# Redesigning an antibody Fv against a Sphingomonas PilZ domain-containing protein

Target sequence: MPTSVMNVRPQARRKIFQLGELCLGDRSLRVHLLDVSEGGARLHCPTVLSVGTAVTLRWQQENWRAVVVWAGSNKCGVRFIAPLAHSSIEALTAPL

Starting Fv, numbered sequentially along each chain: VH: QVQLQQSGAELMNPGASVKISCKSTGYTSRYYEIEWVKQRPGHGLEWMGEIYPIAGLTNHNEKFKGKAIFTADASSNTAYMELSSLTSEDSAVYYCARTELYAEILLEYWGQGTLVTVSA VL: DVLMTQTPLSLPVSLGDQASISCRSSQTLDLFPGSTDLEWYLQKPGQSPKLLIYKVSNRASGVPDRVSGSGSGTDFTLKISRVEAEDLGVYYCFQDIFDPATFGGGTKLEIK

The two are predicted to dock like this:
Amino acid sequence: MPTSVMNVRPQARRKIFQLGELCLGDRSLRVHLLDVSEGGARLHCPTVLSVGTAVTLRWQQENWRAVVVWAGSNKCGVRFIAPLAHSSIEALTAPL
Amino acid sequence: QVQLQQSGAELMNPGASVKISCKSTGYTSRYYEIEWVKQRPGHGLEWMGEIYPIAGLTNHNEKFKGKAIFTADASSNTAYMELSSLTSEDSAVYYCARTELYAEILLEYWGQGTLVTVSA
Amino acid sequence: DVLMTQTPLSLPVSLGDQASISCRSSQTLDLFPGSTDLEWYLQKPGQSPKLLIYKVSNRASGVPDRVSGSGSGTDFTLKISRVEAEDLGVYYCFQDIFDPATFGGGTKLEIK
């Protein structure tokens, strides 16, 4: 009996502080990742983005496709197209 | 285990500026943010904004942009909020609260509050 | 801004009663499974707020078992199974998912 499926839980959102880059078309923006879960992230982003904008979030050697799901004056939330790998979450949540 | 100590009460004239401090003591790491919360007499709590002392990065509730400035001295574990152009609307208790990074709990530790009274 | 509406505004009780406080948000707080940063605080007279519940239902250190949180989407509840004198004060819910972070208006738990 496979128990791994029965034990799968949603990744809890964690506060972090990681420098990254948000790419939209031929533009890129310097951002900080403020919290993360396998399904999404909250970013400090000084440029106000439109909800529904497709973006790529870059961090170190990783690239993650996402969509802006809410935007404020200094922050936005993105939903990842595919859930982040567990190894990516572990790397993001390791203290600086 | 972490304690936040805020500076004392202030009685201020209209139009003046005031700077409130918030010092973290006890076991502390450098991986935290300080958030500021306003409470007017008989009113609830209002989130003003935050600072990440390790990098000096700040975010404001738009309502307080231009009213409050957040700074920090990460080496002394002290954050500051400066309020400018004081009016009677700024008379309130101001709290600092601390959120540990790489954790799940928000606003875990609170300072004792700093009463600012702006005279008429 | 996400509006956090608490009901009731005042909740008079006798010691030993069960108390139930509602917090409703103007938008769903469940953007992603397991990621709902909805917290509850108690502020006793003359004191700073104290964390009771984080991530909807997790008790903070030192919070007794009689205090519990539940809910999802836009509807969240704090319950106290048997009110004691130390439970009196003003309860606030809080979200930090959408910018800016916002508190509910408060619910005063007081003796009849």

All structures and binding outcomes here are computer predictions, not measurements.

## Trial 1: heavy Y31F and light G34D

Following heavy Y31F and light G34D, the binder is predicted to hold the target about as tightly as the starting design, which remains the template. Heavy F31 in CDR-H1 rests against target L96 just as the tyrosine does, suggesting that the hydroxyl is dispensable. Light position 34 in CDR-L1 only skims the target, whether as glycine or aspartate.

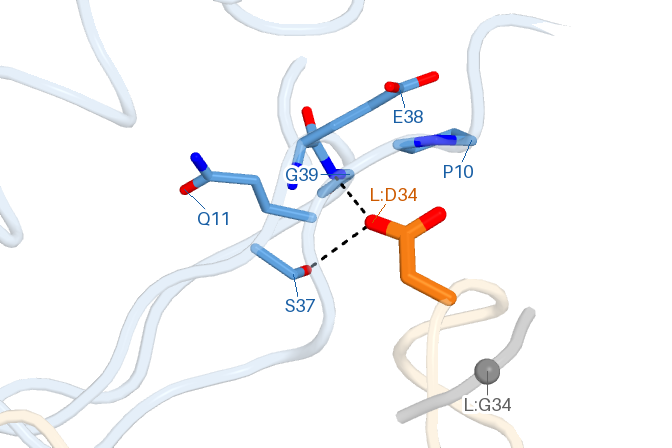
Light G34D near target Q11 and E38, with the old side chain gray, the new one orange and target residues blue. In every panel, a dashed line is a polar contact in that particular model; some don't hold up in repeat predictions, and the text doesn't count them.

## Trial 2: light D30E

Predicted affinity following light D30E is roughly maintained, and the template stays. Neither acid makes lasting contact with the target from this CDR-L1 position, so the extra methylene probably has little to act on.

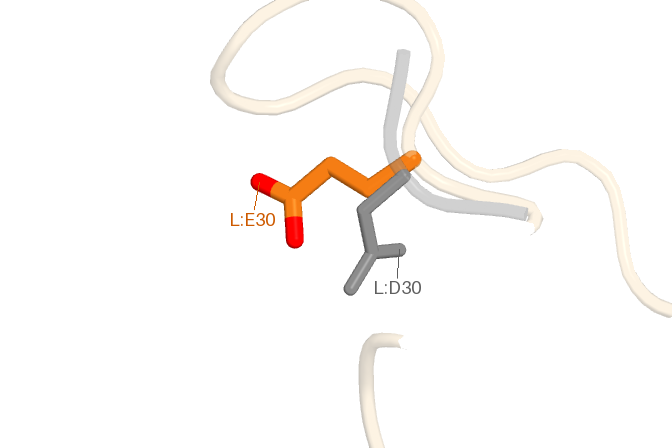
Light D30E, with no target residue close enough to draw.

## Trial 3: heavy A103R and light D99Y

For this binder, heavy A103R with light D99Y greatly hinders predicted binding, and both are dropped. In the template, heavy A103 in CDR-H3 grazes target R14 and K15, while light D99 in CDR-L3 lies against target W70 and K75. The variant cannot be placed reliably. Adding a positive charge and removing a negative one beside basic residues may be unfavorable, but the two effects cannot be separated.

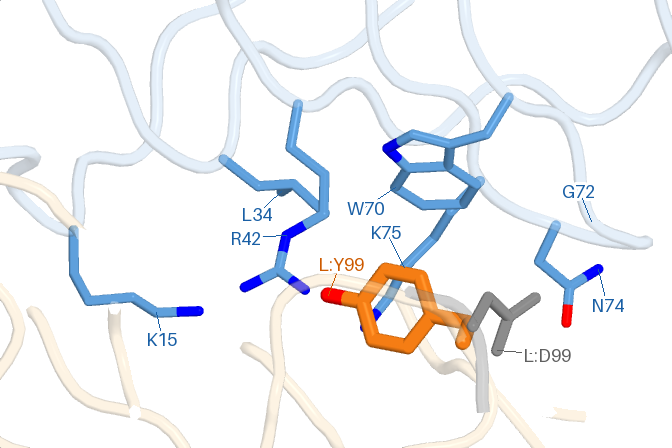
Light D99Y overlaid on the template's pose, near target R42, W70 and K75.

## Trial 4: heavy Y102I

Should the binder carry heavy Y102I, its predicted affinity falls steeply, so tyrosine stays. This CDR-H3 residue nestles against target I16, T93, A94 and P95, pairs backbones with target K15, and hydrogen-bonds to the backbone of target F17. The variant has no dependable binding geometry. Isoleucine is hydrophobic too, but probably lacks the reach and polar tip this site needs.

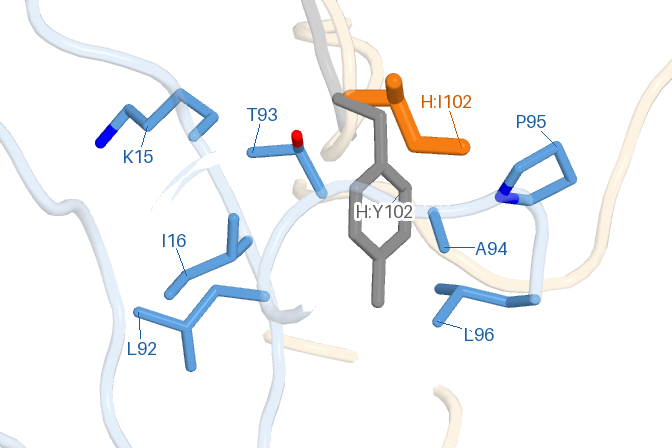
Heavy Y102I beside target K15, I16 and T93 to P95.

## Trial 5: heavy Y52V and heavy N59K

The predicted effect of heavy Y52V and N59K on binding is strongly negative, and the template stands. In CDR-H2, heavy Y52 covers target F17 and L34, while heavy N59 hydrogen-bonds to target H44 and touches target K75. No trustworthy complex emerges for the variant. Valine may cover too little of the hydrophobic patch, and the new lysine may repel target K75.

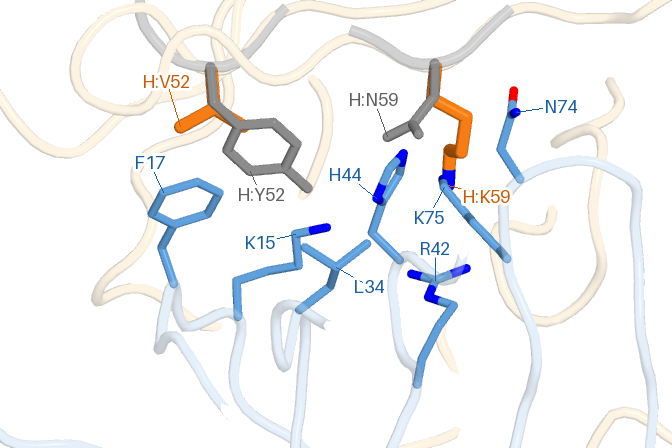
Heavy Y52V and N59K overlaid on the template's pose, near target F17, L34, H44 and K75.

## Trial 6: heavy Y31I and heavy Y52L

Following heavy Y31I and Y52L, the binder is expected to bind less tightly, so neither is kept. Heavy I31 still meets target L96. Heavy L52 retains target F17 but no longer reaches target L34, and heavy I54 loses target F17. New salt bridges from heavy E35 and E50 to target K15 apparently do not compensate. Thinner hydrophobic coverage is a plausible cause, though neither change is tested alone.

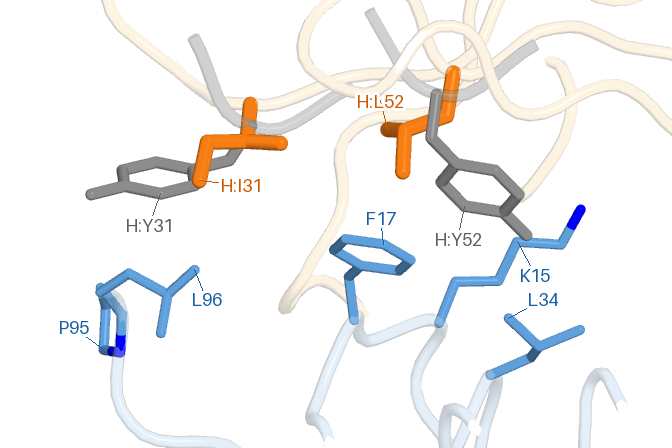
Heavy Y31I and Y52L with target F17, L34 and L96.

## Trial 7: light P33F

Predicted affinity following light P33F increases, and this variant becomes the template. The CDR-L1 proline lies against target P10, whereas the phenylalanine only brushes target Q11. Light D37 gains contact with target R13, but light F32 and S35 lose contacts. These shifts do not readily explain the gain, though removing proline may let the loop settle differently.

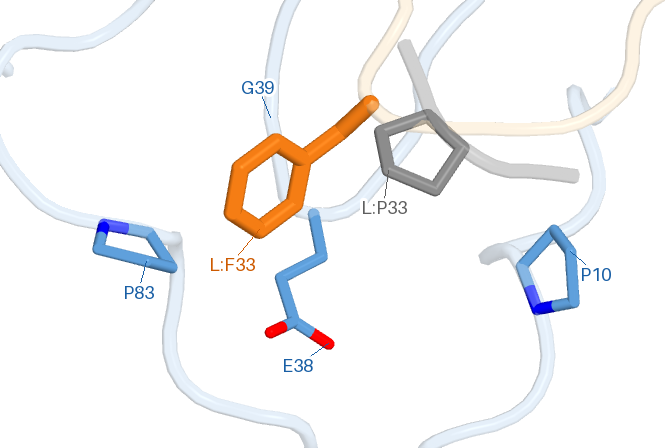
Light P33F near target P10, E38 and G39.

## Trial 8: heavy I54P and light F98Y

For this binder, heavy I54P with light F98Y severely hinders computed binding, and both are discarded. In the template, heavy I54 touches target F17 and light F98 touches target W70. The variant's placement is uncertain. Proline could distort CDR-H2, or the added hydroxyl could sit poorly against the tryptophan.

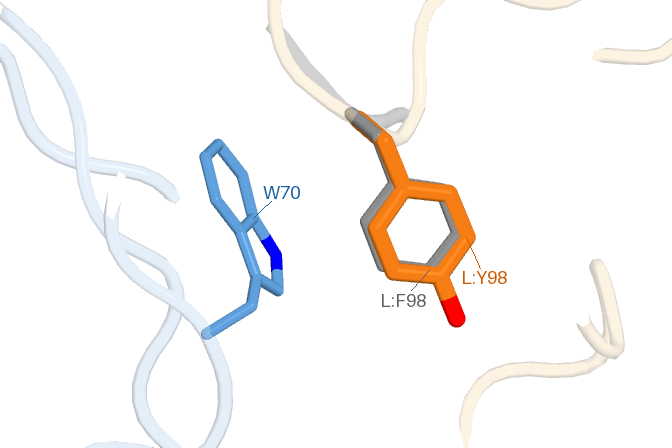
Light F98Y overlaid on the template's pose, beside target W70.

## Trial 9: heavy A103P

Should the binder carry heavy A103P, its predicted affinity rises, and the change joins the template. The alanine grazes target K15, and the proline merely grazes target R14. Its neighbors gain more: heavy Y102 adds a backbone hydrogen bond to target R14, and heavy E104 settles against that arginine. Proline may brace CDR-H3 in a useful shape, although heavy L101 loses target F17 and light D96 loses its salt bridge to target R42.

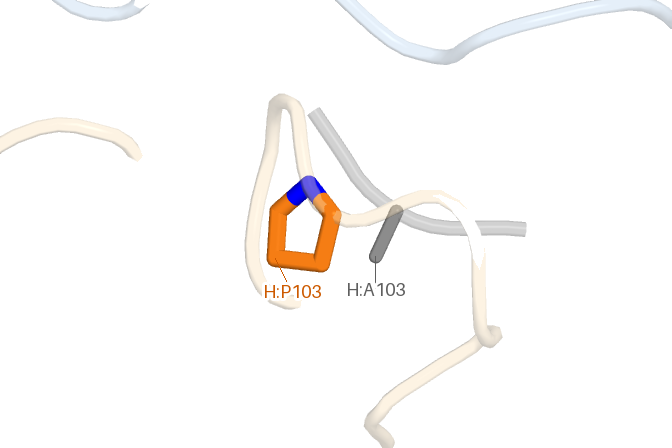
Heavy A103P, with no target residue near enough to show.

## Trial 10: heavy Y102K

The computed effect of heavy Y102K on binding is sharply negative, so the template keeps tyrosine. Its network now includes hydrogen bonds with target R14, K15, F17 and Q18, yet lysine manages only a glancing contact with target K15. A flexible cation seems a poor substitute for a ring beside this basic loop.

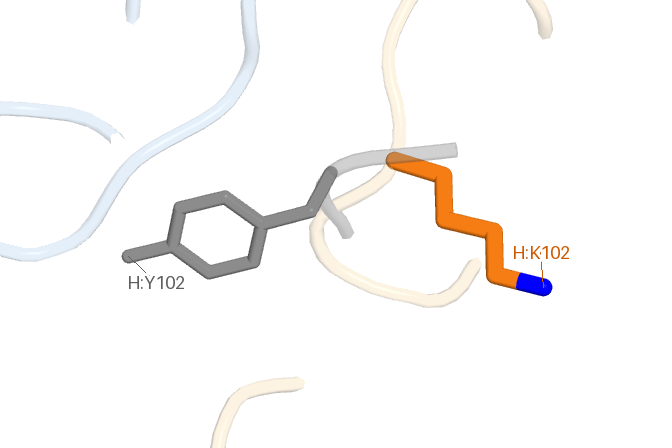
Heavy Y102K with the old binder overlaid on the new pose and no target residue close enough to draw.

## Trial 11: heavy Y52P

Following heavy Y52P, the binder is predicted to bind far less tightly, and the change is rejected. The tyrosine spans target F17 and L34, while the proline variant yields no reliable complex. This lone change shows that the position matters. Together with the valine and leucine variants, it suggests a need for a broad ring, though proline may also disturb the backbone.

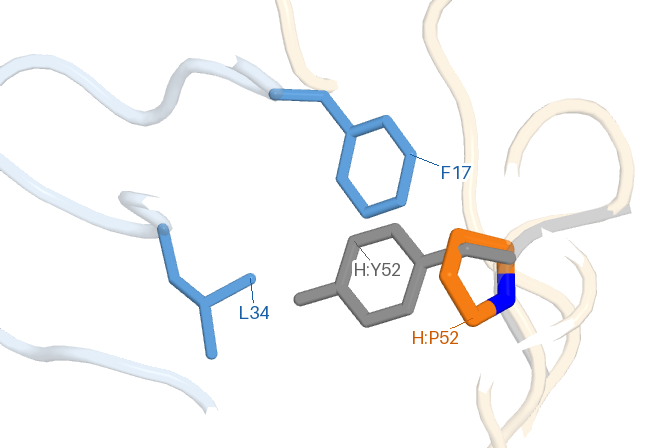
Heavy Y52P beside target F17 and L34.

## Trial 12: light S35T and light D37N

Modelled affinity following light S35T and D37N decreases greatly, leaving the template unchanged. Light S35 only skims target Q11 and R13, but light D37 forms a salt bridge with that arginine. The variant cannot be positioned with confidence. Losing the charge is the likelier cause, since asparagine preserves the shape but not the ion pair, although threonine may contribute.

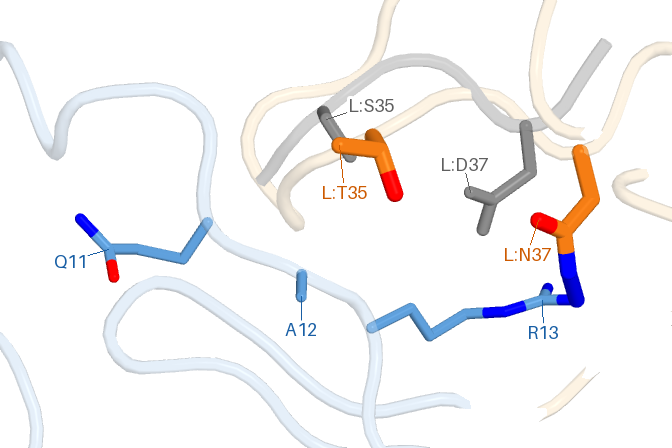
Light S35T and D37N near target Q11, A12 and R13.

## Trial 13: heavy E33K and heavy Y102R

For this binder, heavy E33K with Y102R badly hinders predicted binding, and neither is retained. Heavy E33 in CDR-H1 forms a salt bridge with target K15, whereas the lysine finds no stable partner. Heavy R102 gives up the tyrosine's network and just grazes target K15. Both add positive charge near a basic loop, so either could be costly.

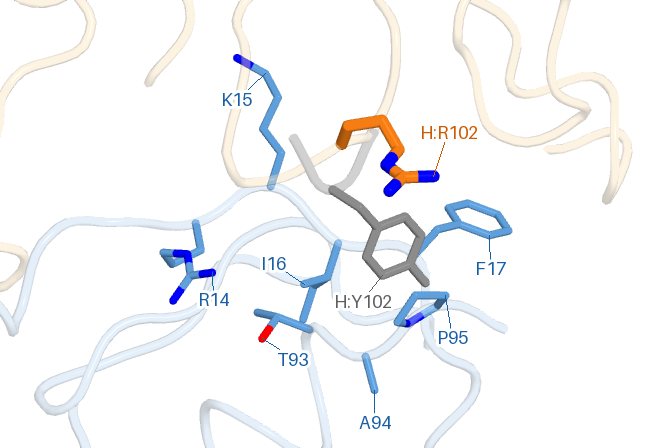
Heavy Y102R near target R14 to F17 and T93 to P95.

## Trial 14: heavy L106P and light F98L

Should the binder carry heavy L106P and light F98L, its expected affinity rises, and both enter the template. Heavy L106 touches target K15, while the proline has no persistent contact. Light L98 meets target W70 as the phenylalanine does, so an aromatic ring appears unnecessary there. The contacts do not account for the gain, which could reflect a stiffer CDR-H3, a better fit at the tryptophan, or both.

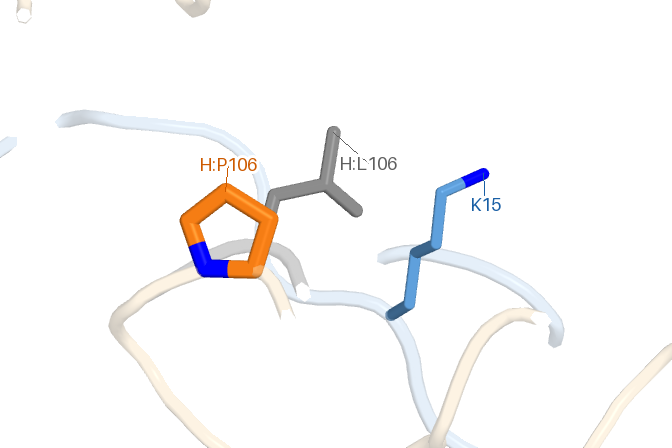
Heavy L106P near target K15.

## Trial 15: light F33Q

The predicted effect of light F33Q on binding is strongly negative, so phenylalanine stays. The ring only brushes target Q11 and G39, and glutamine makes no lasting contact. Light D96 also loses its backbone hydrogen bond to target R13. So large a drop is hard to explain from these contacts, and may mean that the ring helps shape CDR-L1.

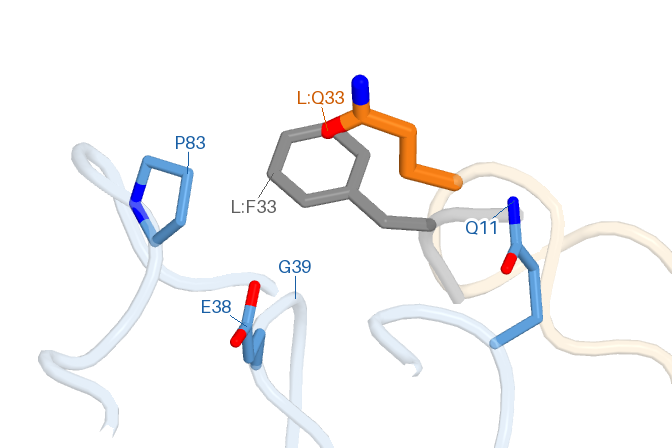
Light F33Q near target Q11, E38 and G39.

## Trial 16: light F33E and light L98F

Following light F33E and L98F, the binder is expected to bind less tightly, and the template stands. Light E33 goes beyond the ring's faint contacts, hydrogen-bonding through its backbone to target S37 and G39, but its charge approaches the like charge of target E38. Light F98 keeps the contact with target W70. Repulsion may offset the new bonds, although the return to phenylalanine could also matter.

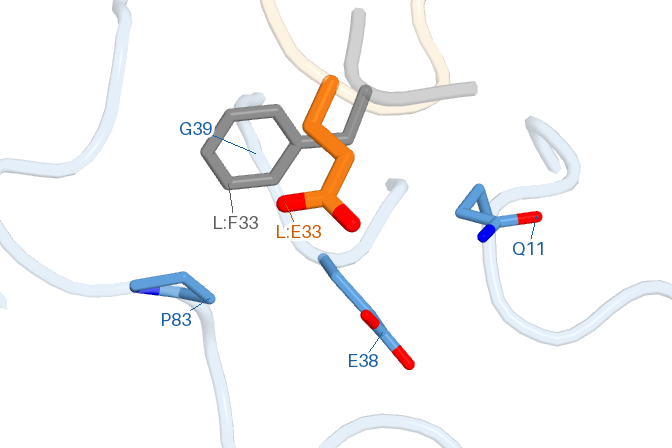
Light F33E near target Q11, E38 and G39.

## Trial 17: heavy L101S

Computed affinity following heavy L101S decreases steeply, so leucine is retained. In CDR-H3, the leucine lies along target K15, I16 and F17. Serine touches only target K15 and hydrogen-bonds to its backbone, while heavy Y102 loses its backbone bonds to target R14 and K15. The leucine's bulk probably both covers the loop and positions its neighbor.

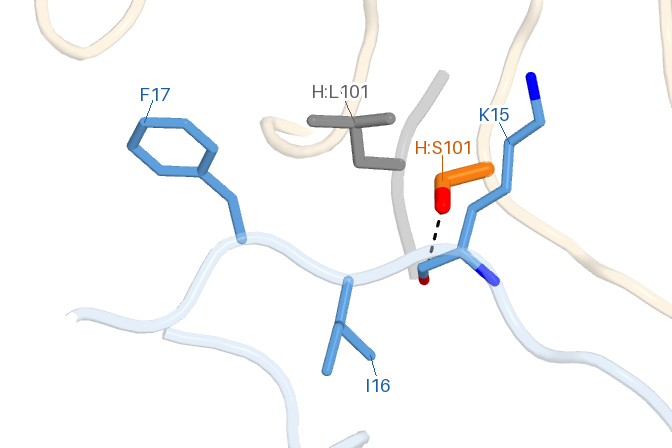
Heavy L101S beside target K15, I16 and F17.

## The resulting design

The best design carries heavy A103P and L106P with light P33F and F98L, and is predicted to bind far better than the starting Fv.

Its sequence: VH: QVQLQQSGAELMNPGASVKISCKSTGYTSRYYEIEWVKQRPGHGLEWMGEIYPIAGLTNHNEKFKGKAIFTADASSNTAYMELSSLTSEDSAVYYCARTELYPEIPLEYWGQGTLVTVSA VL: DVLMTQTPLSLPVSLGDQASISCRSSQTLDLFFGSTDLEWYLQKPGQSPKLLIYKVSNRASGVPDRVSGSGSGTDFTLKISRVEAEDLGVYYCFQDILDPATFGGGTKLEIK

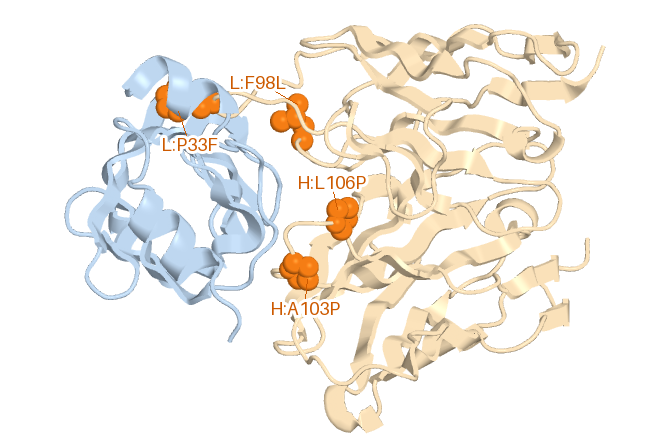
The whole final complex, with the target pale blue, the binder pale orange and side chains that differ from the start as orange spheres.

## What this target wants from a binder

The predictions favor a firm grip on the target loop from R13 to F17. They call for tyrosine at heavy 102, leucine's hydrophobic bulk at heavy 101, and a broad ring at heavy 52 over target F17 and L34. Acids at heavy 33, light 37 and light 96 complement target K15 and R13, though their individual worth is not isolated. A nonpolar side chain at light 98 suits target W70.

The predicted gains come largely from positions with little direct contact: phenylalanine at light 33, proline at heavy 103, and proline at heavy 106 paired with leucine at light 98. The predictions disfavor shrinking the central hydrophobic residues, adding positive charge near the target's basic residues, placing proline at heavy 52, and putting glutamine or, less certainly, glutamate at light 33.